# Side-chain replacements in a nanobody against PqqD

The surface covered by this nanobody lay mostly across helices of coenzyme PQQ synthesis protein D (PqqD) from Intrasporangiaceae, beside a short stretch of strand. It offered a hydrophobic patch bordered by polar and charged side chains.

Target sequence: MTVYRIPKGVAFVVPDGEPDPPGVVFLMHVPDGLPQVLQNSAAWIWLSAVEGEPDVADAVAHLVGRAKHEVAADVEVFLADLVGRGLLEEEPSVP

Starting nanobody: QVQLVESGGGLVQPGRSLRLSCAASGYSILLFDIAWYRQAPGKQRELVASIDFNGSATYADSVKGRFTISRDNGKNTVYLQMNSLKPEDTAVYYCNVEQFGYWGQGTQVTVSS

Folding the sequences together gives this model.
């Protein structure tokens, strides 16, 4: 089970009026990065991860109305992409 | 590993139609929003149409009523139906999974008399 956190130097904003969970997140590498927008599943994946959701794929599957096995691989690919772009950071595994 | 391949471009007369395809491989498009962009020579790339994971579509004002974006999750493909084409629609068309930042190579559409 991988634990994620917000990397140092990444800021985020959830617009006012968003539902729970929000469907939009603005991300930015401060101070000089360009704003990036995550919407729908992308927003839900990132938010679930940084909020400490123990099973991100399961939580996202529930939100999109699908079985976990249908989405798990895609969630993992996107989480890896976010880490590679410095928008998400993996914490070390607990033995 | 993740690839997007656009196809269906060509040279057509004004008023005619083309259908563009964007085939994804290396992962499923099921969860993600997909967009078509275009870039004409000397201009910045512009958004043409987007379709969310539920199938809800949004269009640039310049193409509303003429273009239709659709998705076929079973074929892992997104389509752009372009009707009533005009010379100003001439551009290289790209599909993109914006959340990933992946782009295809583009397909040329030329609308000329």

All structures and binding effects here were model predictions, and experiments might show something different. Residues are numbered sequentially along each chain, without an antibody scheme.

In the starting binder's CDR1, Leu31 rested against the target's Ser41, Val64 and Val71, and Phe32 against its Ile45 and Phe78. Binder Asp33 and the backbones of Ser28 and Leu31 hydrogen-bonded to target Asn40, Asp74 and Ser41, respectively. Phe53 of CDR2 lay on the target's Asn40, Trp44 and Val64, while Gln99 and Phe100 of CDR3 both met its Phe78. This design was the first lead.

1. Together, S28G and F100L in the binding loops were predicted to disfavor binding. The binder's Ser28 had hydrogen-bonded through its backbone to target Asp74, and its Phe100 had covered target Val77, Phe78 and Asp81. The variant could not be placed reliably. A looser CDR1 or the missing aromatic ring could have been responsible, and neither replacement was kept.

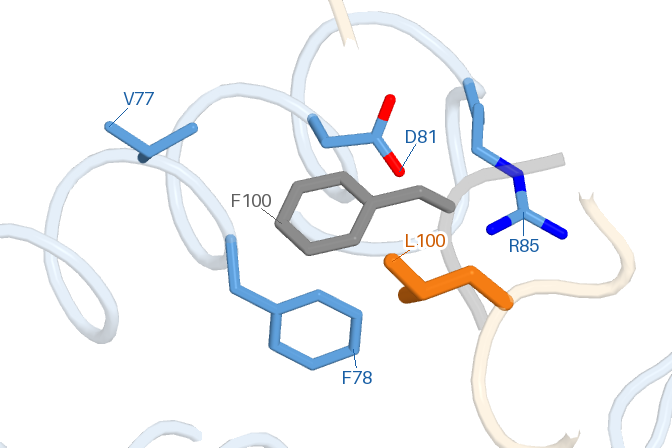
F100L beside target Val77, Phe78, Asp81 and Arg85, with the old side chain gray, the new one orange and target residues blue. Throughout, dashed lines are the polar contacts of just the one model drawn; a bond that most other predictions lack is treated as absent in the text.

2. The variant carrying L30F and Y102D came out near parity in predicted affinity. Phe30 kept leucine's contact with target Arg66 and added Val71, while Asp102 gave up tyrosine's faint touch on target Asp81. The binder's Leu31 gained contacts with target Asp74, but packing on target Ile45 and Asn40 was lost. These shifts may have cancelled out, and the current lead stood.

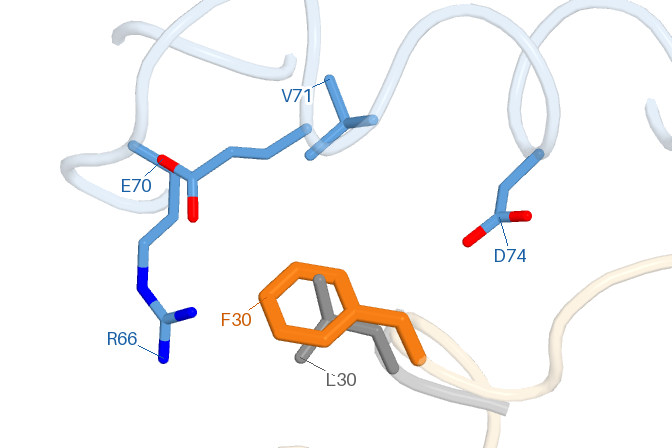
L30F with target Arg66, Glu70, Val71 and Asp74.

3. L31Q with F32I seemed to diminish the computed affinity. Both original side chains had sat on largely hydrophobic surface, and no dependable pose emerged without them. Putting a polar amide between the target's Val64 and Val71 was plausibly costly, though its effect could not be separated from that of F32I. The pair was dropped.

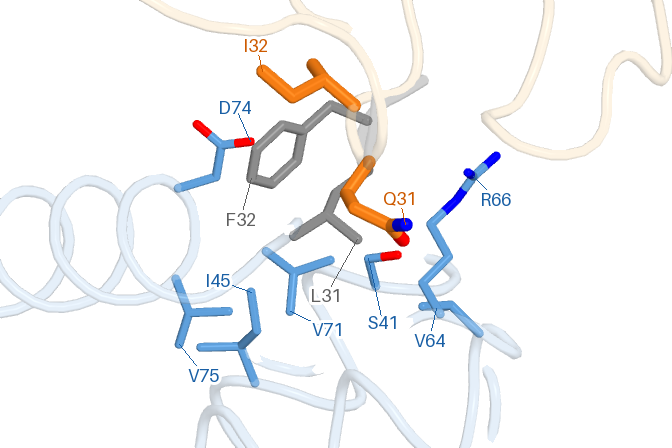
L31Q and F32I laid onto the earlier pose, near target Ser41, Ile45, Val64 and Val71.

4. The Y27E and F32P variant's predicted affinity decreased. The binder's Tyr27 had only grazed target Asp74, whereas its Phe32 had leaned on target Ile45 and Phe78. The new arrangement was too uncertain to read. Glutamate may have been repelled by the nearby aspartate, or proline may have distorted CDR1. The current lead was unchanged.

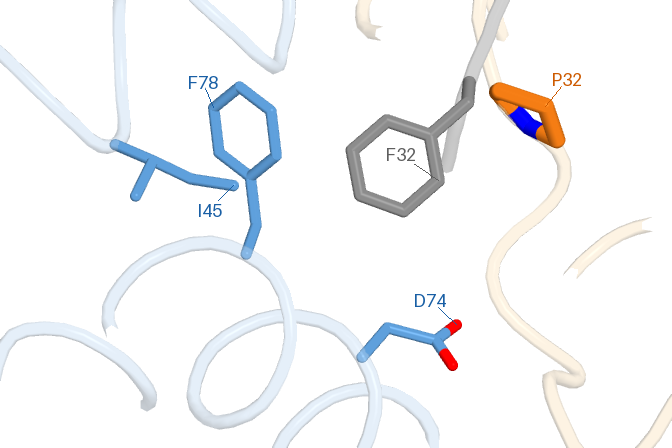
F32P with target Ile45, Asp74 and Phe78.

5. With F100M, the modelled association seemed to hold. Methionine still reached the target's Phe78 and Asp81, and although it let go of Val77, the binder's Tyr27 took up that contact. A long, flexible hydrophobic side chain could apparently stand in for the ring in this setting, but it brought no clear advantage and was not adopted.

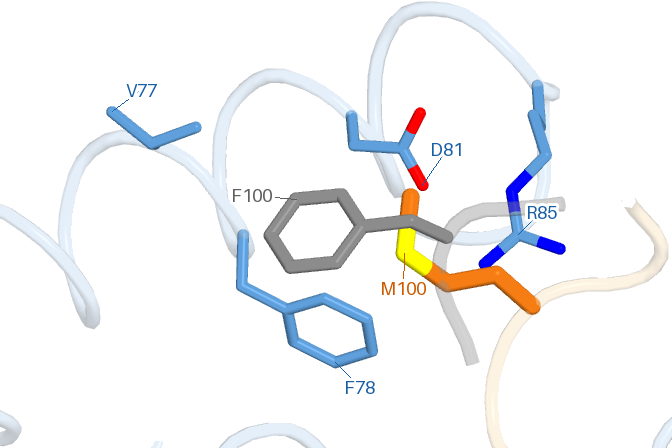
F100M with target Val77, Phe78, Asp81 and Arg85.

6. L31Y and F53N, in CDR1 and CDR2, disfavored binding in the prediction. The leucine and phenylalanine had shared the target's Val64, and the variant found no well-defined position. Tyrosine may have been too bulky for the leucine's niche, or asparagine too polar for its surroundings. Both were set aside.

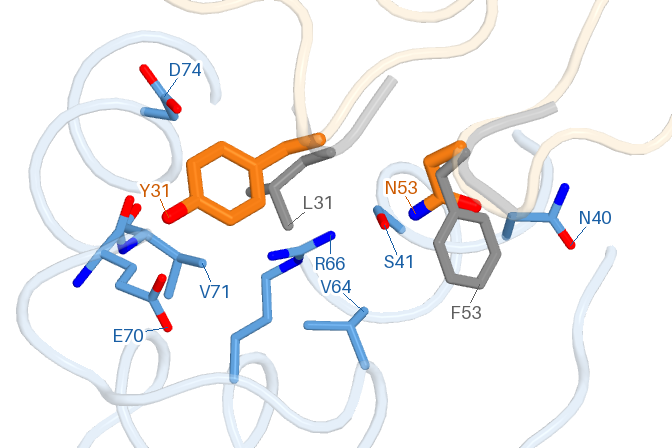
L31Y and F53N laid onto the earlier pose, near target Asn40, Ser41, Val64 and Val71.

7. Combining F32V and E98I gave a gain in predicted affinity. Val32 kept target Phe78 but no longer reached Ile45, and Ile98 brushed target Gln39, where glutamate had made no lasting contact. The binder's Leu31 added packing on target Val60 and Asp74, while its Gln99 lost a backbone hydrogen bond to target Arg85. The smaller valine may have let CDR1 settle, or shedding a negative charge may have suited this rather acidic face. The variant became the current lead.

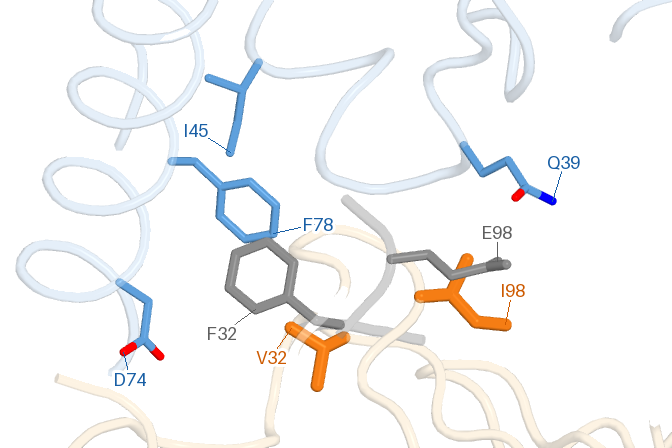
F32V and E98I with target Gln39, Ile45, Asp74 and Phe78.

8. I34M with Q99D seemed to enhance predicted affinity greatly. The binder's Gln99 had bonded to the backbone of target Gln39 and rested on Phe78. Asp99 instead lay against Gln39, paired with it backbone to backbone, and hydrogen-bonded to both the backbone and side chain of target Ser41. A short carboxylate is well suited to accepting such bonds near the start of a helix. Next door, the binder's Phe100 left target Asp81 for Ala42 and Leu82 and gained a backbone bond to Arg85, although packing on target Trp44 and Asp74 was lost elsewhere. Binder position 34 had no steady contact before or after, which pointed toward the aspartate without excluding an indirect effect of methionine. Both replacements entered the current lead.

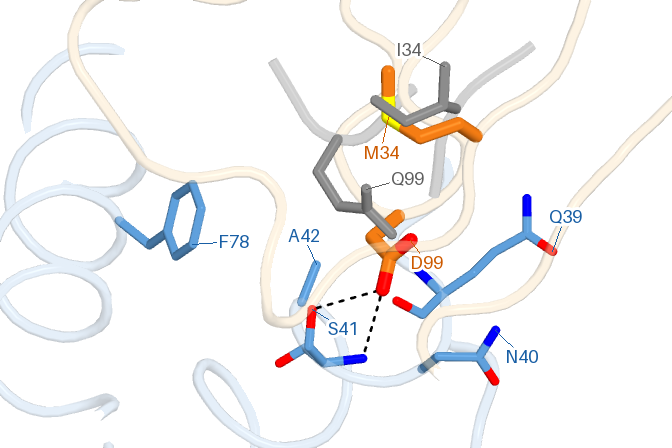
Q99D and I34M with target Gln39, Asn40, Ser41, Ala42 and Phe78.

9. The V32L variant's computed affinity was essentially maintained. Leucine met target Phe78 just as valine had. The binder's Tyr27 gained contacts with target Val77 and Asp81, while its Ser28 lost the backbone bond to target Asp74 and its Asp99 packed less against target Gln39. Either aliphatic side chain seemed acceptable, and valine stayed.

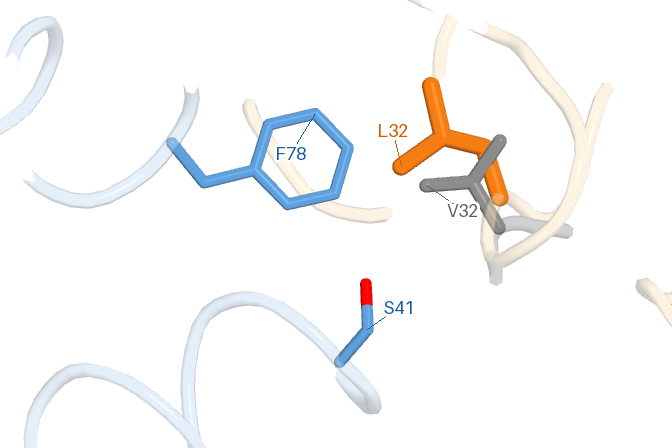
V32L with target Ser41 and Phe78.

10. With D99Y, the predicted association deteriorated sharply. Aspartate had tied the binder to the target's Gln39 and Ser41, and with tyrosine no credible pose remained. The large ring probably could neither fit there nor reproduce the carboxylate's hydrogen bonds. This single replacement supported the importance of Asp99, which was retained.

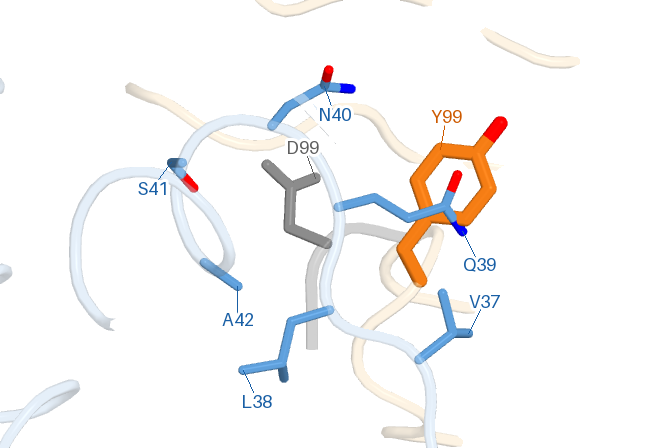
D99Y laid onto the earlier pose, beside target Val37 through Ala42.

11. F100W in CDR3 was predicted to disfavor binding strongly. Tryptophan kept phenylalanine's contacts with target Ala42, Phe78 and Leu82 and even added Leu38, but the backbone hydrogen bond to Arg85 disappeared. The larger ring may have pushed the loop out of position, so that extra contact did not mean a better fit. Phenylalanine stayed.

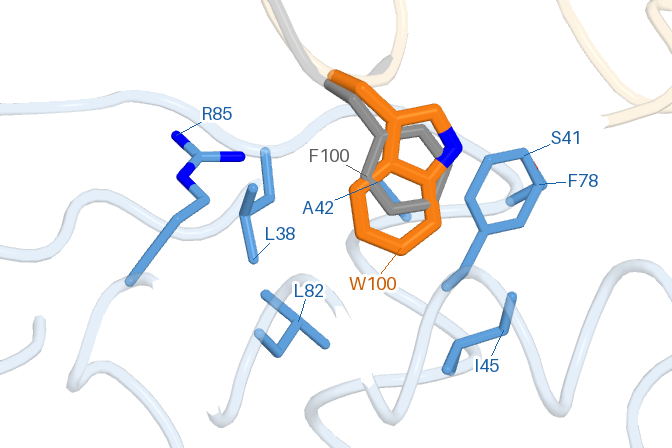
F100W among target Leu38, Ala42, Phe78, Leu82 and Arg85.

12. Variant F100N showed a large loss of predicted affinity. Asparagine only skimmed the target's Val37, Leu38, Ala42, Asp81 and Arg85, giving up the packing on Phe78 and Leu82. In CDR1, Leu30 moved from target Arg66 to Asp74, and Ser28 lost its backbone bond. A small polar amide presumably could not fill the hydrophobic site, and the variant was dropped.

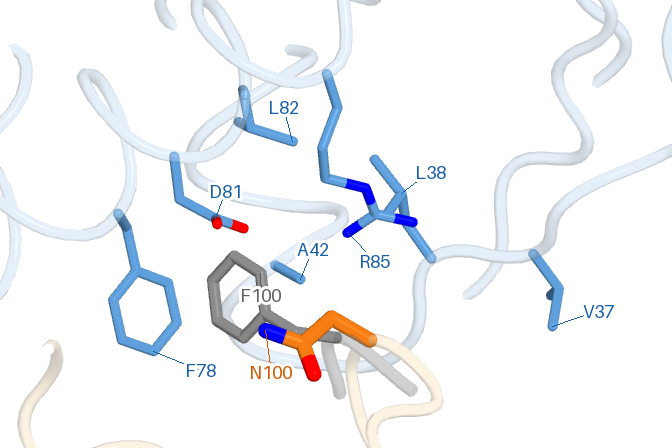
F100N among target Val37, Leu38, Ala42, Phe78, Asp81, Leu82 and Arg85.

13. L30T with D99G seemed to diminish modelled affinity severely. The binder's Leu30 had lain along target Arg66 and Glu70, and its Asp99 had held target Gln39 and Ser41. The variant had no trustworthy placement. Glycine removed the carboxylate and probably loosened CDR3, in keeping with step 10, although threonine may have contributed. Neither was carried forward.

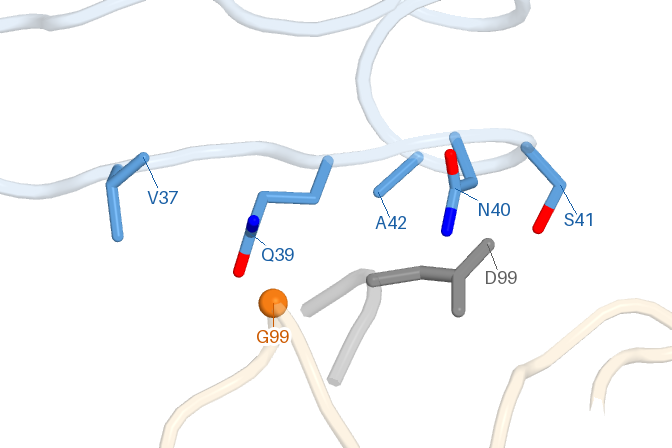
D99G with target Val37, Gln39, Asn40, Ser41 and Ala42.

14. The F53V variant's predicted affinity increased. Phenylalanine had touched target Val64, whereas valine made no stable contact. Packing also lapsed between the binder's Leu31, Val32 and Ile98 and the target's Val64, Phe78 and Gln39, respectively. The contacts therefore did not explain the gain, though the CDR2 ring was apparently dispensable. This variant became the current lead.

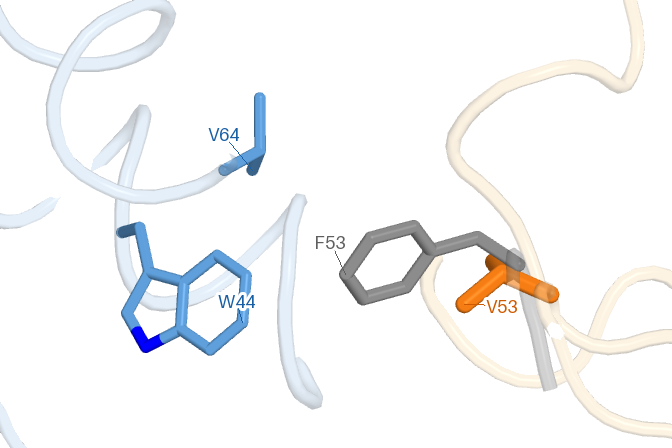
F53V with target Trp44 and Val64.

15. With F100I and Y102H, the computed association worsened markedly. Ile100 kept only target Phe78, losing Ala42, Leu82 and the bond to Arg85. In the current lead, Tyr102 lay on target Phe78 and Asp81 and hydrogen-bonded to the latter, but histidine held neither. Both shorter side chains probably fell short of the helix, and renewed contact between binder Val32 and target Phe78 did not compensate. The pair was discarded.

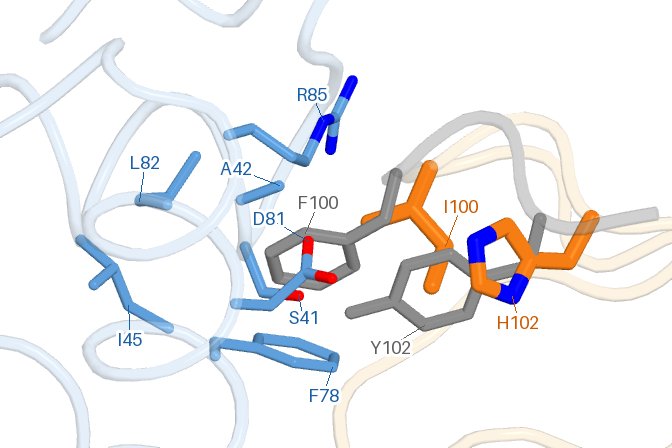
F100I and Y102H with target Ala42, Phe78, Asp81, Leu82 and Arg85.

16. G26Q and F100W together strongly disfavored predicted binding. Gln26, like glycine, scarcely reached target Val77. Tryptophan again covered target Ala42, Phe78 and Leu82 without the backbone bond to Arg85. Despite added CDR1 packing on target Val77 and Val64, the result echoed step 11, making tryptophan the likelier cause. The current lead stood.

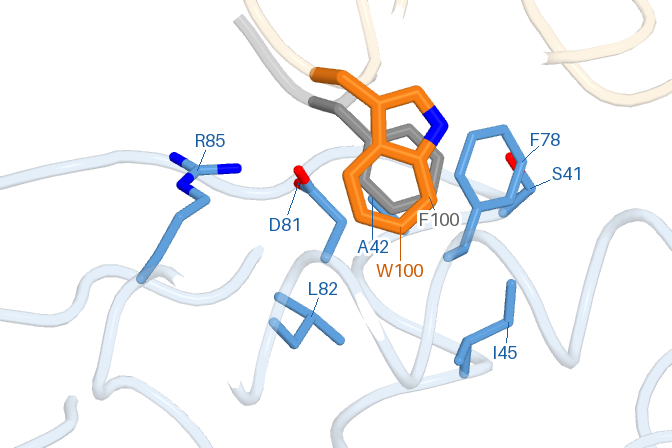
F100W among target Ala42, Ile45, Phe78, Leu82 and Arg85.

17. Variant G26N gave approximate parity in predicted affinity. Asparagine made the same glancing contact with target Val77 as glycine, and the binder's Leu31 regained target Val64. Position 26 appeared too peripheral for this replacement to matter much, and glycine was kept.

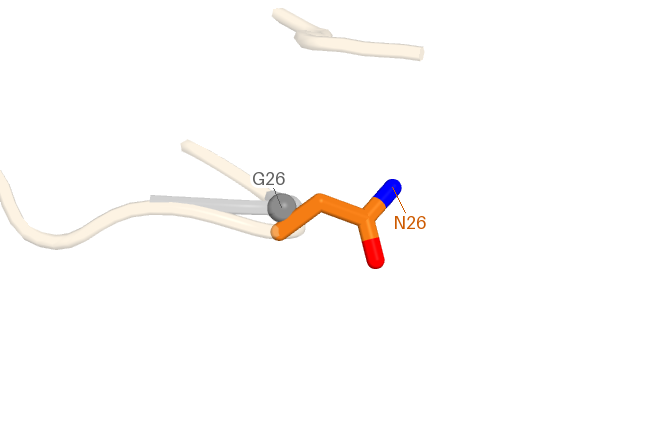
G26N, with no target residue near enough to be drawn.

18. L31S with Y102R seemed to cut the predicted affinity steeply. The binder's Leu31 had supplied packing on target Val71 and a backbone bond to Ser41, while its Tyr102 had engaged target Phe78 and Asp81. No convincing pose survived. Serine probably offered too little hydrophobic surface, and arginine may have been a poor substitute for the ring despite the nearby acid. Neither was retained.

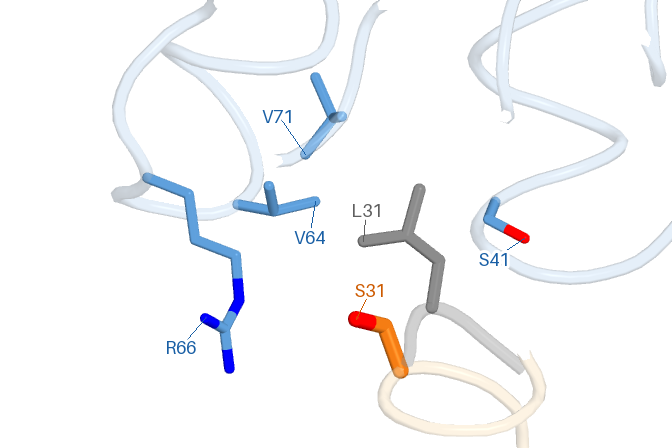
L31S laid onto the earlier pose, near target Ser41, Val64, Arg66 and Val71.

19. The Y102D variant's modelled affinity decreased. Aspartate formed a salt bridge with target Arg85 but surrendered tyrosine's hold on Phe78 and Asp81. Other binder residues added packing on Phe78 and Arg85, yet Ser28 lost its bonds to target Asp74, and Asp99 its bond to the target's Ser41 side chain. The salt bridge apparently did not repay these losses, so tyrosine stayed. The same replacement had been tolerated alongside L30F in step 2, perhaps because Tyr102 was then hardly engaged.

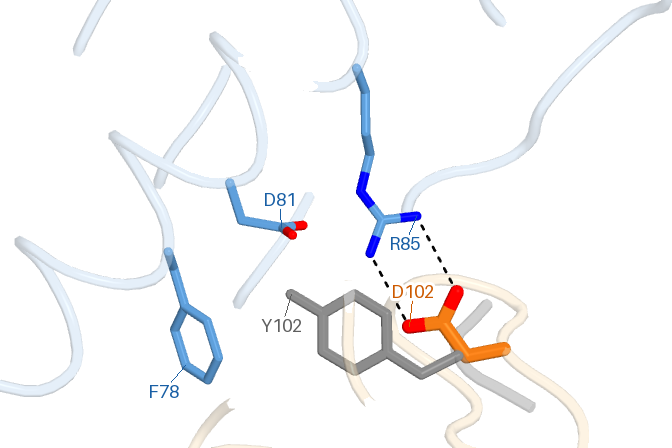
Y102D with target Phe78, Asp81 and Arg85.

The best design overall came from step 14 and carried F32V, I34M, F53V, E98I and Q99D. It was predicted to bind far better than the starting nanobody, with a confidently modelled interface.

Final nanobody: QVQLVESGGGLVQPGRSLRLSCAASGYSILLVDMAWYRQAPGKQRELVASIDVNGSATYADSVKGRFTISRDNGKNTVYLQMNSLKPEDTAVYYCNVIDFGYWGQGTQVTVSS

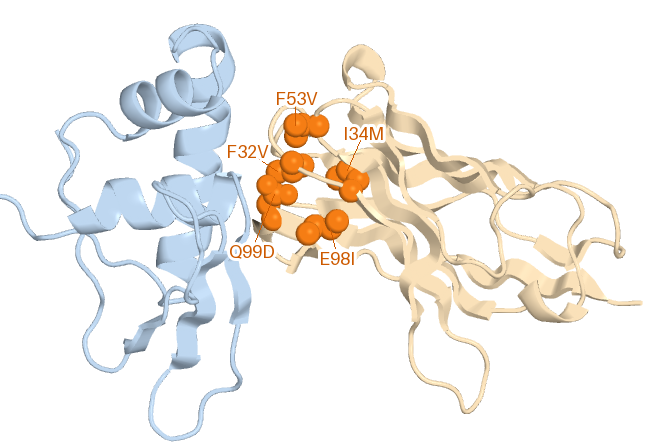
The whole final complex, with the target pale blue, the binder pale orange and side chains that differ from the start as orange spheres.

The predictions favored a binder anchored through CDR3. Position 99 did best with aspartate, hydrogen-bonded to the target's Gln39 and Ser41. Position 100 suited phenylalanine, seated on target Ala42, Phe78 and Leu82 with its backbone bonded to Arg85; methionine was tolerated, but was tried only before Asp99 arrived. Position 102 suited tyrosine, which combined packing on target Phe78 with a hydrogen bond to Asp81.

In CDR1, the favored design kept Leu31 against target Val71, Leu30 against Arg66 and Tyr27 against Phe78, with Ser28 and Asp33 bonded to target Asp74 and Asn40. Modest aliphatic side chains sufficed at binder positions 32 and 53. The predictions argued against tryptophan or a small polar residue at 100, against giving up Asp99, and against trading an engaged Tyr102 for a charge. Polar or bulky replacements of Leu31 also fared poorly, although each was tested only alongside another change.